A Nanobody on the Helical Face of a Phosphopantetheinyl Transferase

The surface in question is a mostly greasy patch with charged edges. At its centre, the target's Ala112, Ala115, Ile116, Leu119 and Trp128 offer small and large nonpolar side chains, with Leu142 and Pro146 close by. Around them lie polar and charged groups: Lys32 on one side, Glu105, Asp108, Gln109 and Glu111 on another, and His69 at a further edge. The protein is 4-phosphopantetheinyl transferase from Glaciihabitans, possibly a single domain of it. Enzymes of this family attach the phosphopantetheine arm to carrier proteins.

Target sequence: MARTLQPADRAEALAALSAHEQGRLDATPRHKQDDFLAGRLLLRRLVTELTGDADVEIVAKCPDCGGPHGQPTVPDSTVWLSLSHGVDAVVAAASLEGRVGVDVERLDQPEALEAIRSLTGEATTQRWTRVEAILKADGRGLRVDPSQVVIEGDTGWVRGEATRYALEERELAPGLRASLAAEF

The binder was a nanobody, a single antibody domain that meets its target mainly through three loops, CDR1, CDR2 and CDR3. Residues are numbered sequentially along each chain, not by an antibody scheme.

Starting binder sequence: QVQLQESGGGLVQPGGSLRLSCAASGFTVSDSTMGWFRQAPGKEREFVAASISRFGITNYADSVKGRFTISTDNAKNTVYLQMNSLNSGDTAVYYCAARERWSVFQSRENNYDYWGQGTQVTVSS

This is the structural model for those sequences.
């Protein structure tokens, strides 16, 4: 979804916010508030499409501090969610079939490649977006050491875990790459 | 609520040193990417240095490599910029920036969610 929200979409997103989400919005820097609202709008639309339930609260609770910046969930639901904010995009995924993770990044950041090599063993942004997507699907995110992620072809997993993820890639715009990890 | 407060700026002679501090609240520095940017009068804000303290990963702009050192004190939730061998080209307002969840992407303004108010560094003869 584009970074700029249309007025009607912004109004829809604002009207649907819970008290927790309003607090998260208020704590979000003003120049990023439309990205936050776009993310919530996308997630709500996906959940409604999959479950038929339009009145859901989306919660993002950090497992370390309890704050509002953790992985998005719907309480008391079997839906799995993932959200990624890139420089020029907000990307969301949802599934009733199992865990999902999504990551979007710009490819033209050569200054990051040394860090990516150090953490993952391969100096490409594509490697990083796949690792991030897998860790988001795992649910622990970057609390897991990225070196624990194994990728063979289009399949990835975290060492010591039985769960396996199918990987998909999309170029959303020139130089803007998204990776999806979906449990199978 | 996230807040970043820089301190330690001032007037310094060429060849001198300063240490900038950025005290963070509302998030944990060790789980974040922390960065320093600077803006000289009439110029675009530019990257200076960044750190992913969890892994000891740092990155520096070419113009400051070997002279500046970024570091963190996780117990104080504070990031520092040690600036040595200062010259007139280092005169700028220095800003602390944070990405609450760390990333390998460190050198662009839009990699960061939160910004401090800035502290002035002036290098004059």
């Amino acid at each position: 979804m584009a970074r700029t929200l249309q007025p009607a979409d912004r109004a829809e997103a604002l009207a649907a916010l819970s008290a927790h989400e309003q607090g998260r919005l208020d704590a979000t820097p003003r120049h990023k508030q439309d990205d936050f609202l776009a993310g919530r709008l996308l997630l709500r639309r996906l959940v409604t499409e999959l479950t038929g339930d339009a009145d859901v609260e989306i919660v993002a609770k950090c497992p370390d501090c309890g704050g509002p910046h953790g992985q998005p969930t719907v309480p008391d639901s079997t839906v799995w969610l993932s959200l990624s904010h890139g420089v020029d995009a907000v990307v969301a995924a949802a599934s009733l079939e199992g865990r999902v993770g999504v990551d979007v990044e710009r490819l033209d950041q050569p200054e990051a490649l040394e860090a990516i090599r150090s953490l993952t063993g391969e100096a490409t942004t594509q490697r990083w977006t796949r690792v991030e997507a897998i860790l988001k699907a795992d649910g622990r995110g970057l609390r897991v050491d990225p070196s624990q992620v194994v990728i063979e072809g289009d399949t990835g997993w975290v060492r010591g875990e039985a769960t396996r993820y199918a990987l998909e890639e999309r170029e959303l715009a020139p130089g803007l790459r998204a990776s999806l990890a979906a449990e199978f | 609520q996230v807040q970043l407060q820089e301190s330690g700026g001032g007037l310094v002679q060429p060849g001198g040193s300063l240490r900038l501090s950025c005290a963070a609240s509302g998030f944990t520095v060790s789980d974040s990417t922390m960065g320093w940017f600077r803006q000289a009068p009439g110029k675009e804000r530019e990257f200076v240095a960044a750190s992913i303290s969890r892994f000891g990963i740092t990155n520096y702009a070419d113009s400051v490599k070997g002279r500046f050192t970024i570091s963190t004190d996780n117990a104080k939730n504070t990031v520092y910029l040690q600036m040595n061998s200062l010259n007139s080209g280092d005169t700028a307002v220095y800003y602390c920036a944070a990405r609450e969840r760390w990333s390998v992407f460190q050198s662009r303004e839009n990699n960061y969610d939160y910004w401090g108010q800035g502290t002035q560094v002036t290098v004059s003869s």

Every structure and every ranking described here is a computer model's opinion of the interface, not a laboratory result, and whether any of these designs really binds is unknown.

In the starting model, the binder's CDR2 laid Phe55 against target Leu119 and Pro146, and Ile57 against Ala115 and Leu119. CDR3 supplied most of the rest. Its Trp102, Val104 and Phe105 covered the nonpolar centre, while Arg108 paired with target Asp108 and Asp113 with target Lys32. This was the first working design, and each mutant was compared with the best design reached before it.

The first mutant carried R101E in CDR3. The original Arg101 made only light contact with the target's His69, Gly141 and Leu142. The mutant was predicted to associate with the target less readily than the working design, which stayed unchanged. Glu101 had no lasting contact with the target, and the neighbouring Arg108 lost a hydrogen bond to the backbone of target Asp108 while coming to rest on Gln109. The loss of these modest contacts may account for the result, though only tentatively.

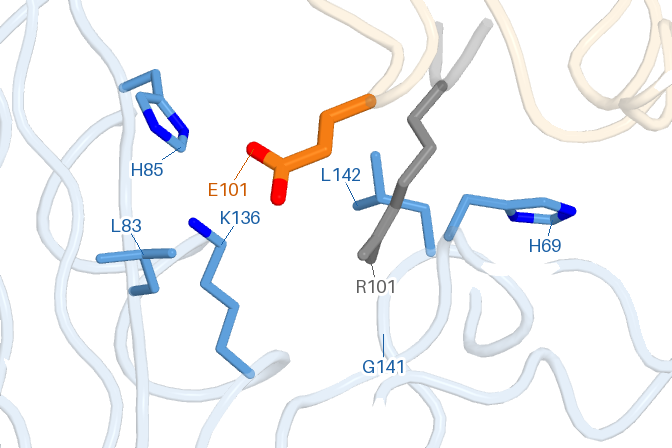
Close-up of R101E, with the old side chain in gray, the new one in orange and target residues including His69, Gly141 and Leu142 in blue. Only one of the repeated predictions is pictured each time, with dashes for its possible hydrogen bonds; the discussion ignores those that don't recur across predictions.

The next mutant combined two CDR3 mutations, V104W and R108K. Val104 sat among target Ala112, Ala115, Ile116 and Trp128; Arg108 formed a salt bridge with target Asp108 and a hydrogen bond to its backbone. Together the mutations seemed to diminish predicted affinity greatly, and neither was kept. The model could not place either new side chain reliably. Tryptophan is far bulkier than valine, so crowding is a plausible cause, but the pair cannot be separated here.

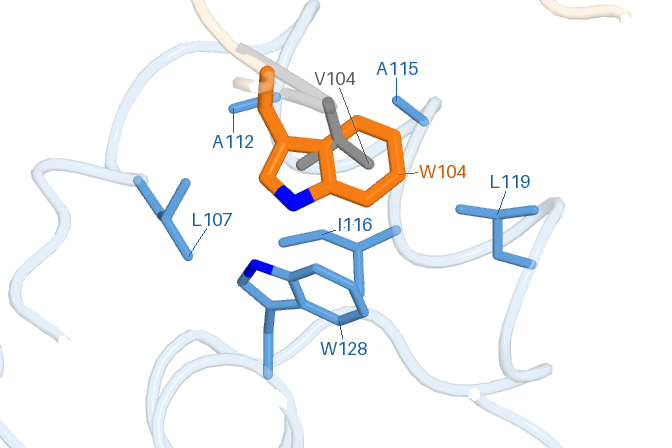
Close-up of V104W beside target Ala112, Ala115, Ile116, Leu119 and Trp128.

Three CDR3 mutations followed together: R101Y, F105M and S107T. Arg101 still made its light contacts; Phe105 lay against target Glu105, Gln109, Ala112, Thr125 and Trp128; Ser107 rested on target Glu111. Introducing the trio into the binder was predicted to lower its affinity for the target by a wide margin, so the working design stood. None of the new side chains had a trustworthy position. The exchange of an aromatic ring for flexible methionine may have contributed, but the blame cannot be divided.

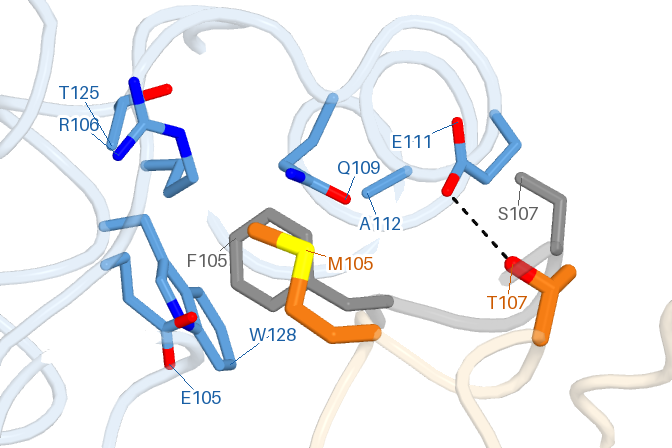
Close-up of F105M and S107T near target Glu105, Gln109, Glu111, Ala112 and Trp128.

E100G was then tested alone. Glu100, in CDR3, lay against the target's His69. As a result of the mutation, much of the predicted affinity was lost, and glutamate was retained. The mutant's own pose was too uncertain to interpret. Glycine has no side chain, so both the contact with His69 and a negative charge disappeared, and either could matter.

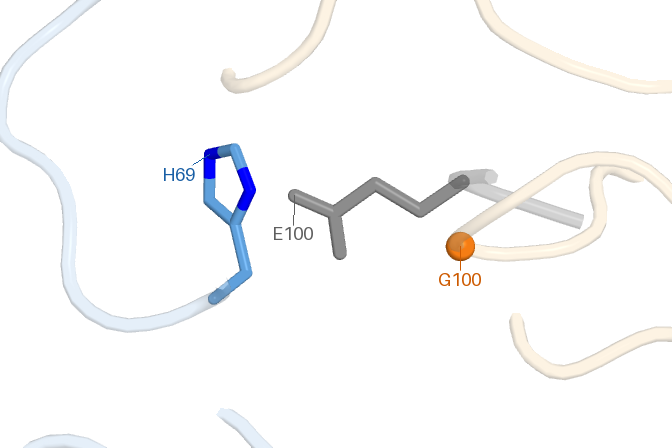
Close-up of E100G, laid onto the pose of the earlier design, with target His69.

Y114H changed a residue near the end of CDR3 that had no lasting contact with the target. Scored against the target, the mutant showed essentially no change in predicted affinity, and it was not carried forward. His114 made no steady contact either, which fits a position that contributes little directly.

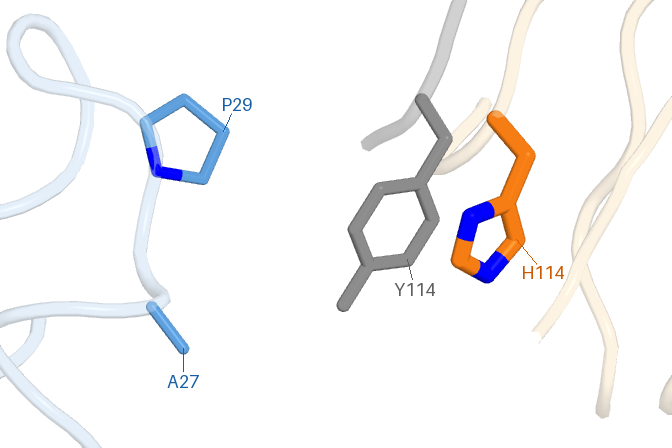
Close-up of Y114H, with target Ala27 and Pro29.

R101E then returned, this time accompanied by Q106M. Arg101 had its slight contacts with target His69, Gly141 and Leu142, and Gln106 had none that lasted. With both mutations installed, the binder was predicted to prove superior, and the pair was carried forward. Glu101 lightly touched His69 and Leu142, and Met106 lightly touched Ala115, although Arg108 again lost its hydrogen bond to the Asp108 backbone. Because R101E alone had been predicted to weaken the same design, the benefit appears to depend on Q106M, perhaps because methionine suits a nonpolar neighbour better than glutamine does.

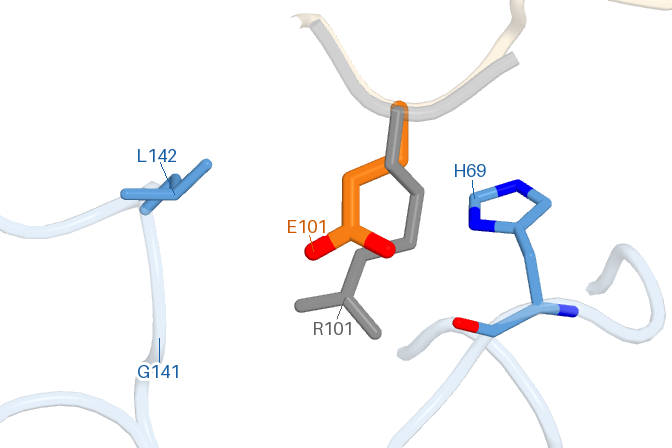
Close-up of R101E in the mutant that also carries Q106M, with target His69, Gly141 and Leu142.

The next mutant joined R54M in CDR2 to E100L in CDR3. Arg54 hydrogen-bonded to the backbone of target Leu142 and Arg143, and Glu100 lay against His69. This mutant was predicted to associate with the target far less readily than the working design, and it was set aside. Neither replacement could be placed with confidence. Both substitutions exchange a charged side chain for a nonpolar one, and methionine cannot replace arginine's hydrogen bonds; the two effects remain entangled.

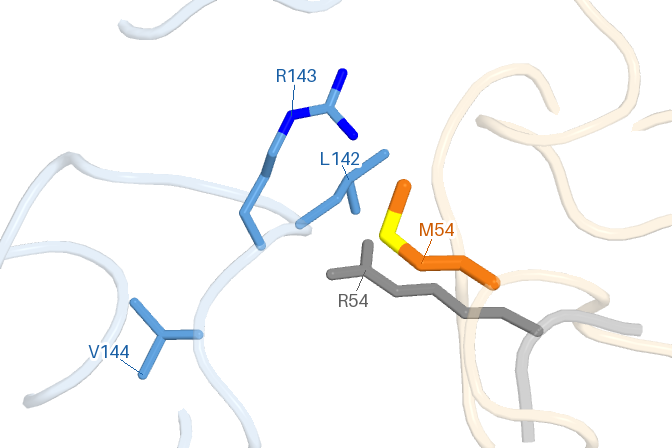
Close-up of R54M near target Leu142, Arg143 and Val144.

N110Y came alone, in CDR3. Asn110 made only slight contact with the target's Met1, His31 and Lys32. The mutation seemed to enhance predicted affinity, and Tyr110 joined the working design. It lay firmly against His31 and Lys32 and hydrogen-bonded to Asp35. A larger aromatic side chain with a polar hydroxyl group probably gave this edge of the target more to hold.

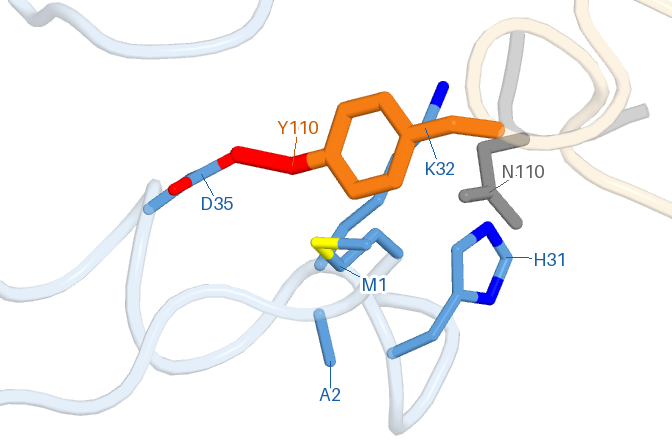
Close-up of N110Y with target Met1, His31, Lys32 and Asp35.

N59L in CDR2 was then paired with V104W. Asn59 hydrogen-bonded to the backbone of target Glu111, and Val104 now sat against Ala115, Ile116 and Trp128. Introducing the pair into the binder was predicted to lower its affinity for the target severely, and both original residues stayed. Neither new side chain was modelled dependably. Leucine cannot make asparagine's side-chain hydrogen bond, and tryptophan again brought much more bulk, but the contributions were not separated.

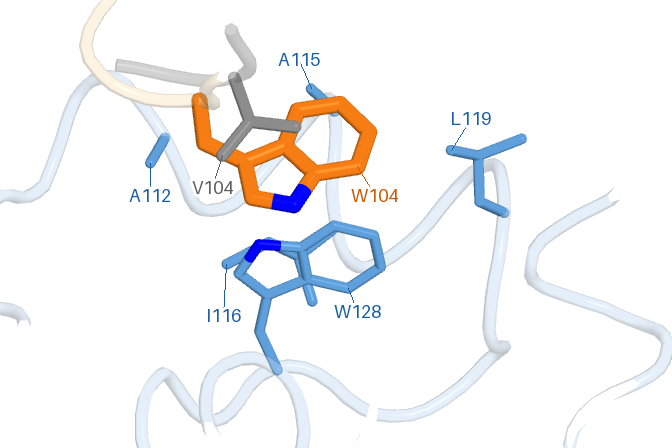
Close-up of V104W in the mutant that also carries N59L, with target Ala112, Ala115, Ile116, Leu119 and Trp128.

Another triple mutant carried R54F and F55R in CDR2 with F105H in CDR3. Arg54 hydrogen-bonded to the backbone of target Arg143, Phe55 covered Leu119, and Phe105 lay among Glu105, Gln109, Ala112, Thr125 and Trp128. As a result of the three changes, predicted affinity toward the target was largely lost, and the working design was unaltered. No new side chain had a pose worth reading. F55R would set a charge where a ring had covered leucine, a likely mismatch, though not demonstrably the decisive one.

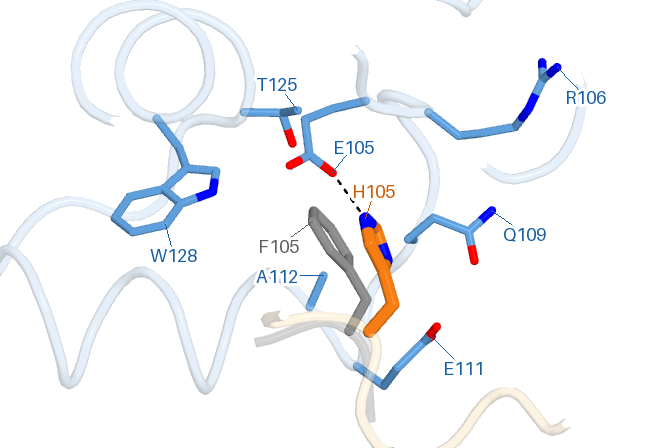
Close-up of F105H near target Glu105, Gln109, Ala112, Thr125 and Trp128.

V29I and D31T in CDR1 were next combined with R99F in CDR3. Neither CDR1 residue had steady contact with the target, while Arg99 stood near target Lys32, which carries the same positive charge. Scored against the target, this mutant showed a gain in predicted affinity, and all three mutations were carried forward. None of the new residues made steady contact itself. Elsewhere, Phe55 reached Leu142, Arg108 formed a salt bridge with Glu105, and Trp102 moved from Leu119 and Trp128 onto Arg143; Ile57 gave up Ala115. Relief of the repulsion between Arg99 and Lys32 is a reasonable guess, but no single mutation can claim the gain.

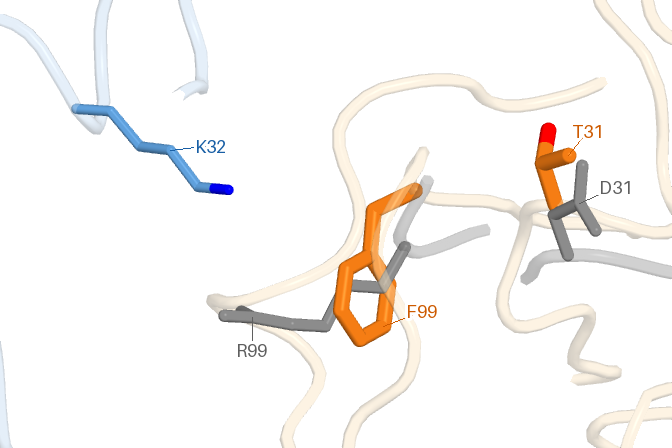
Close-up of R99F and D31T, with target Lys32.

V104I tested a much smaller enlargement at position 104. Val104 lay against target Ala115, Ile116 and Trp128. With isoleucine installed, the binder was predicted to prove markedly inferior, and valine remained. Yet Ile104 kept all three contacts and added Ala112, so the contacts do not explain the loss. Strain from the extra bulk is possible, but was not shown directly.

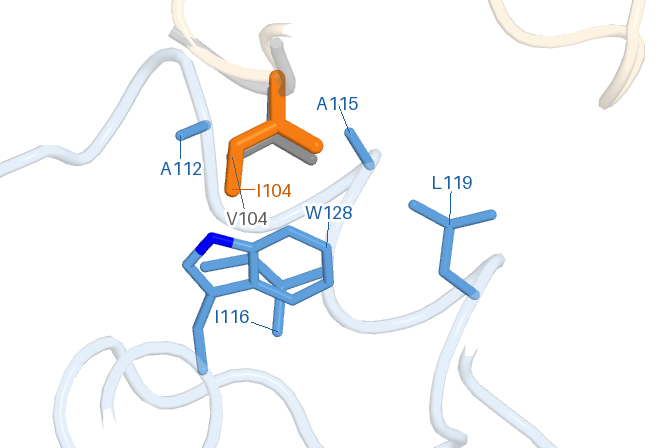
Close-up of V104I with target Ala112, Ala115, Ile116, Leu119 and Trp128.

The following mutant combined R54H, F105W and Y110W. Arg54 held the backbone of target Leu142 and Arg143; Phe105 covered Glu105, Gln109, Ala112 and Trp128; Tyr110 touched Arg3, His31 and Lys32 and hydrogen-bonded to Asp35 as well as, through its own backbone, to His31. The mutant was predicted to associate far less readily than the working design, which was kept. His54 lost steady contact. Trp105 gained a hydrogen bond to Glu105 and contact with Thr125, while Trp110 lost the hydrogen bond to Asp35, and Ile57 gained Ala115 and Ser118. The lost Arg54 hydrogen bonds may have outweighed the additions, though the mixture allows no firm assignment.

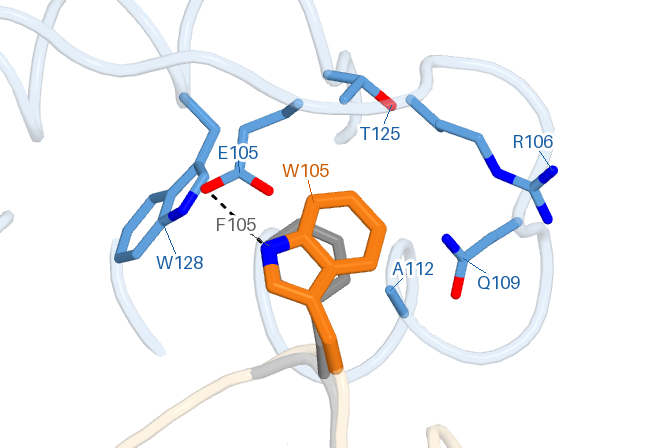
Close-up of F105W with target Glu105, Gln109, Ala112, Thr125 and Trp128.

E100Y again tested position 100 alone, where Glu100 now touched His69 only lightly. The mutation seemed to diminish predicted affinity greatly, and glutamate stayed. Tyr100 actually lay against more of the target, meeting Cys65 and His69, but Trp102 left Arg143 for Trp128 and Asp113 lost its packing against Pro29 and Lys32. Loss of the negative charge is one possible cause; the added local contact plainly did not compensate.

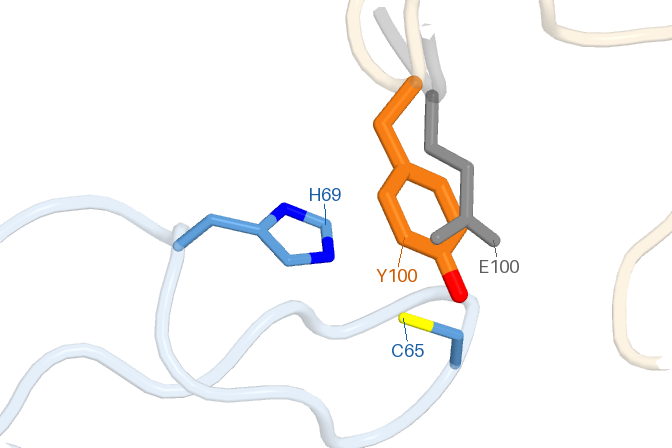
Close-up of E100Y with target Cys65 and His69.

N59S was then joined by Y112V in CDR3. Asn59 hydrogen-bonded to the backbone of target Glu111, and Tyr112 lightly touched His31. Introducing the two into the binder was predicted to lower its affinity for the target, and neither was adopted. Ser59 only grazed Glu111, and Val112 had slight contact with His31 and Lys32. Other contacts were exchanged around Phe55, Ile57 and Trp102, and Asp113 left Pro29. Serine's shorter side chain may have cost the hydrogen bond, but Y112V could also have contributed.

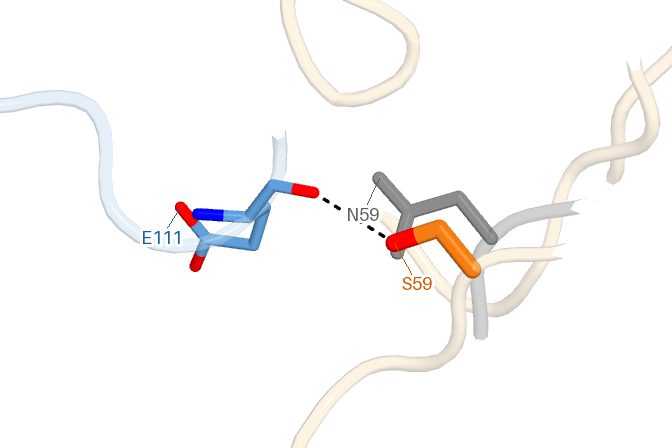
Close-up of N59S with target Glu111.

F55K, R108F and Y110F were introduced together. Phe55 covered target Leu119, Leu142 and Pro146; Arg108 made a salt bridge with Glu105 and a hydrogen bond to Gln109; Tyr110 held Arg3, His31, Lys32 and Asp35. As a result of the triple change, a large part of the predicted affinity was lost, and all three original residues remained. The new side chains had no reliable pose. Lysine put charge against a nonpolar surface and phenylalanine removed Arg108's charge, either of which could hurt, but their shares are unknown.

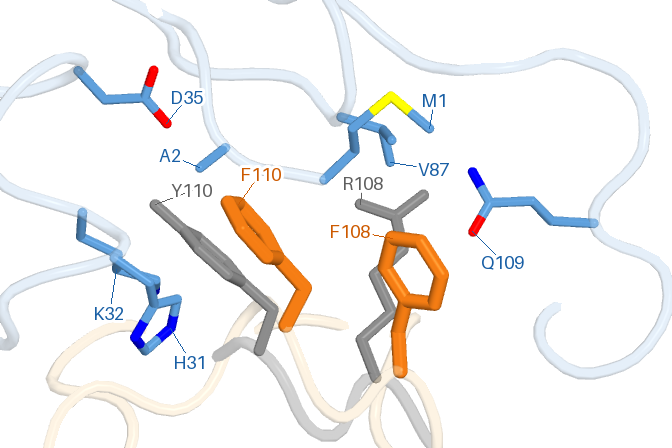
Close-up of Y110F and R108F with target His31, Lys32, Asp35 and Gln109.

The best design overall was therefore the one reached with V29I, D31T and R99F, built upon R101E, Q106M and N110Y. It was predicted to bind far better than the starting nanobody, with moderate confidence in the modelled interface.

Final binder sequence: QVQLQESGGGLVQPGGSLRLSCAASGFTISTSTMGWFRQAPGKEREFVAASISRFGITNYADSVKGRFTISTDNAKNTVYLQMNSLNSGDTAVYYCAAFEEWSVFMSREYNYDYWGQGTQVTVSS

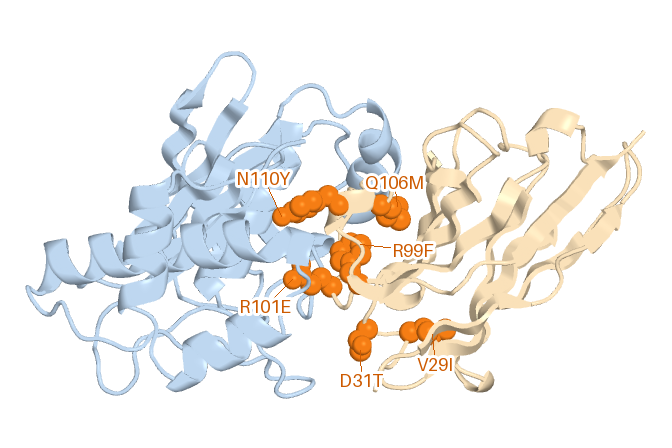
The whole final complex, with the target in pale blue, the binder in pale orange and the side chains that differ from the start as orange spheres.

Taken together, the predictions favor a binder that fills the target's nonpolar centre without crowding it. Position 104 wants valine: isoleucine alone was strongly disfavored, and both tryptophan combinations fared badly. Phenylalanine is the favored choice at 105, facing Ala112 and Trp128, and at 55, facing Leu119, Leu142 and Pro146. Replacements there always came with other changes, so the preference is likely rather than proven. Methionine at 106 appears helpful beside Glu101.

Around that centre, the predictions favor specific polar partners. Arg54 and Asn59 reach the target's backbone through side-chain hydrogen bonds, and every mutant that replaced either one ranked lower, though always in company. Arg108 suits acidic Glu105, and Asp113 suits basic Lys32. Tyr110 is the clearest addition, combining contact with His31 and Lys32 with a hydrogen bond to Asp35; phenylalanine and tryptophan there appeared only in losing combinations. Glu100 is best left alone, since glycine and tyrosine each cost much predicted affinity on their own, even though its visible contact is small.

What to avoid follows from the same evidence: extra bulk at 104, positive charge at 55 and, more tentatively, a positive charge at 99 near Lys32. More contact is not automatically better, as V104I and E100Y both showed.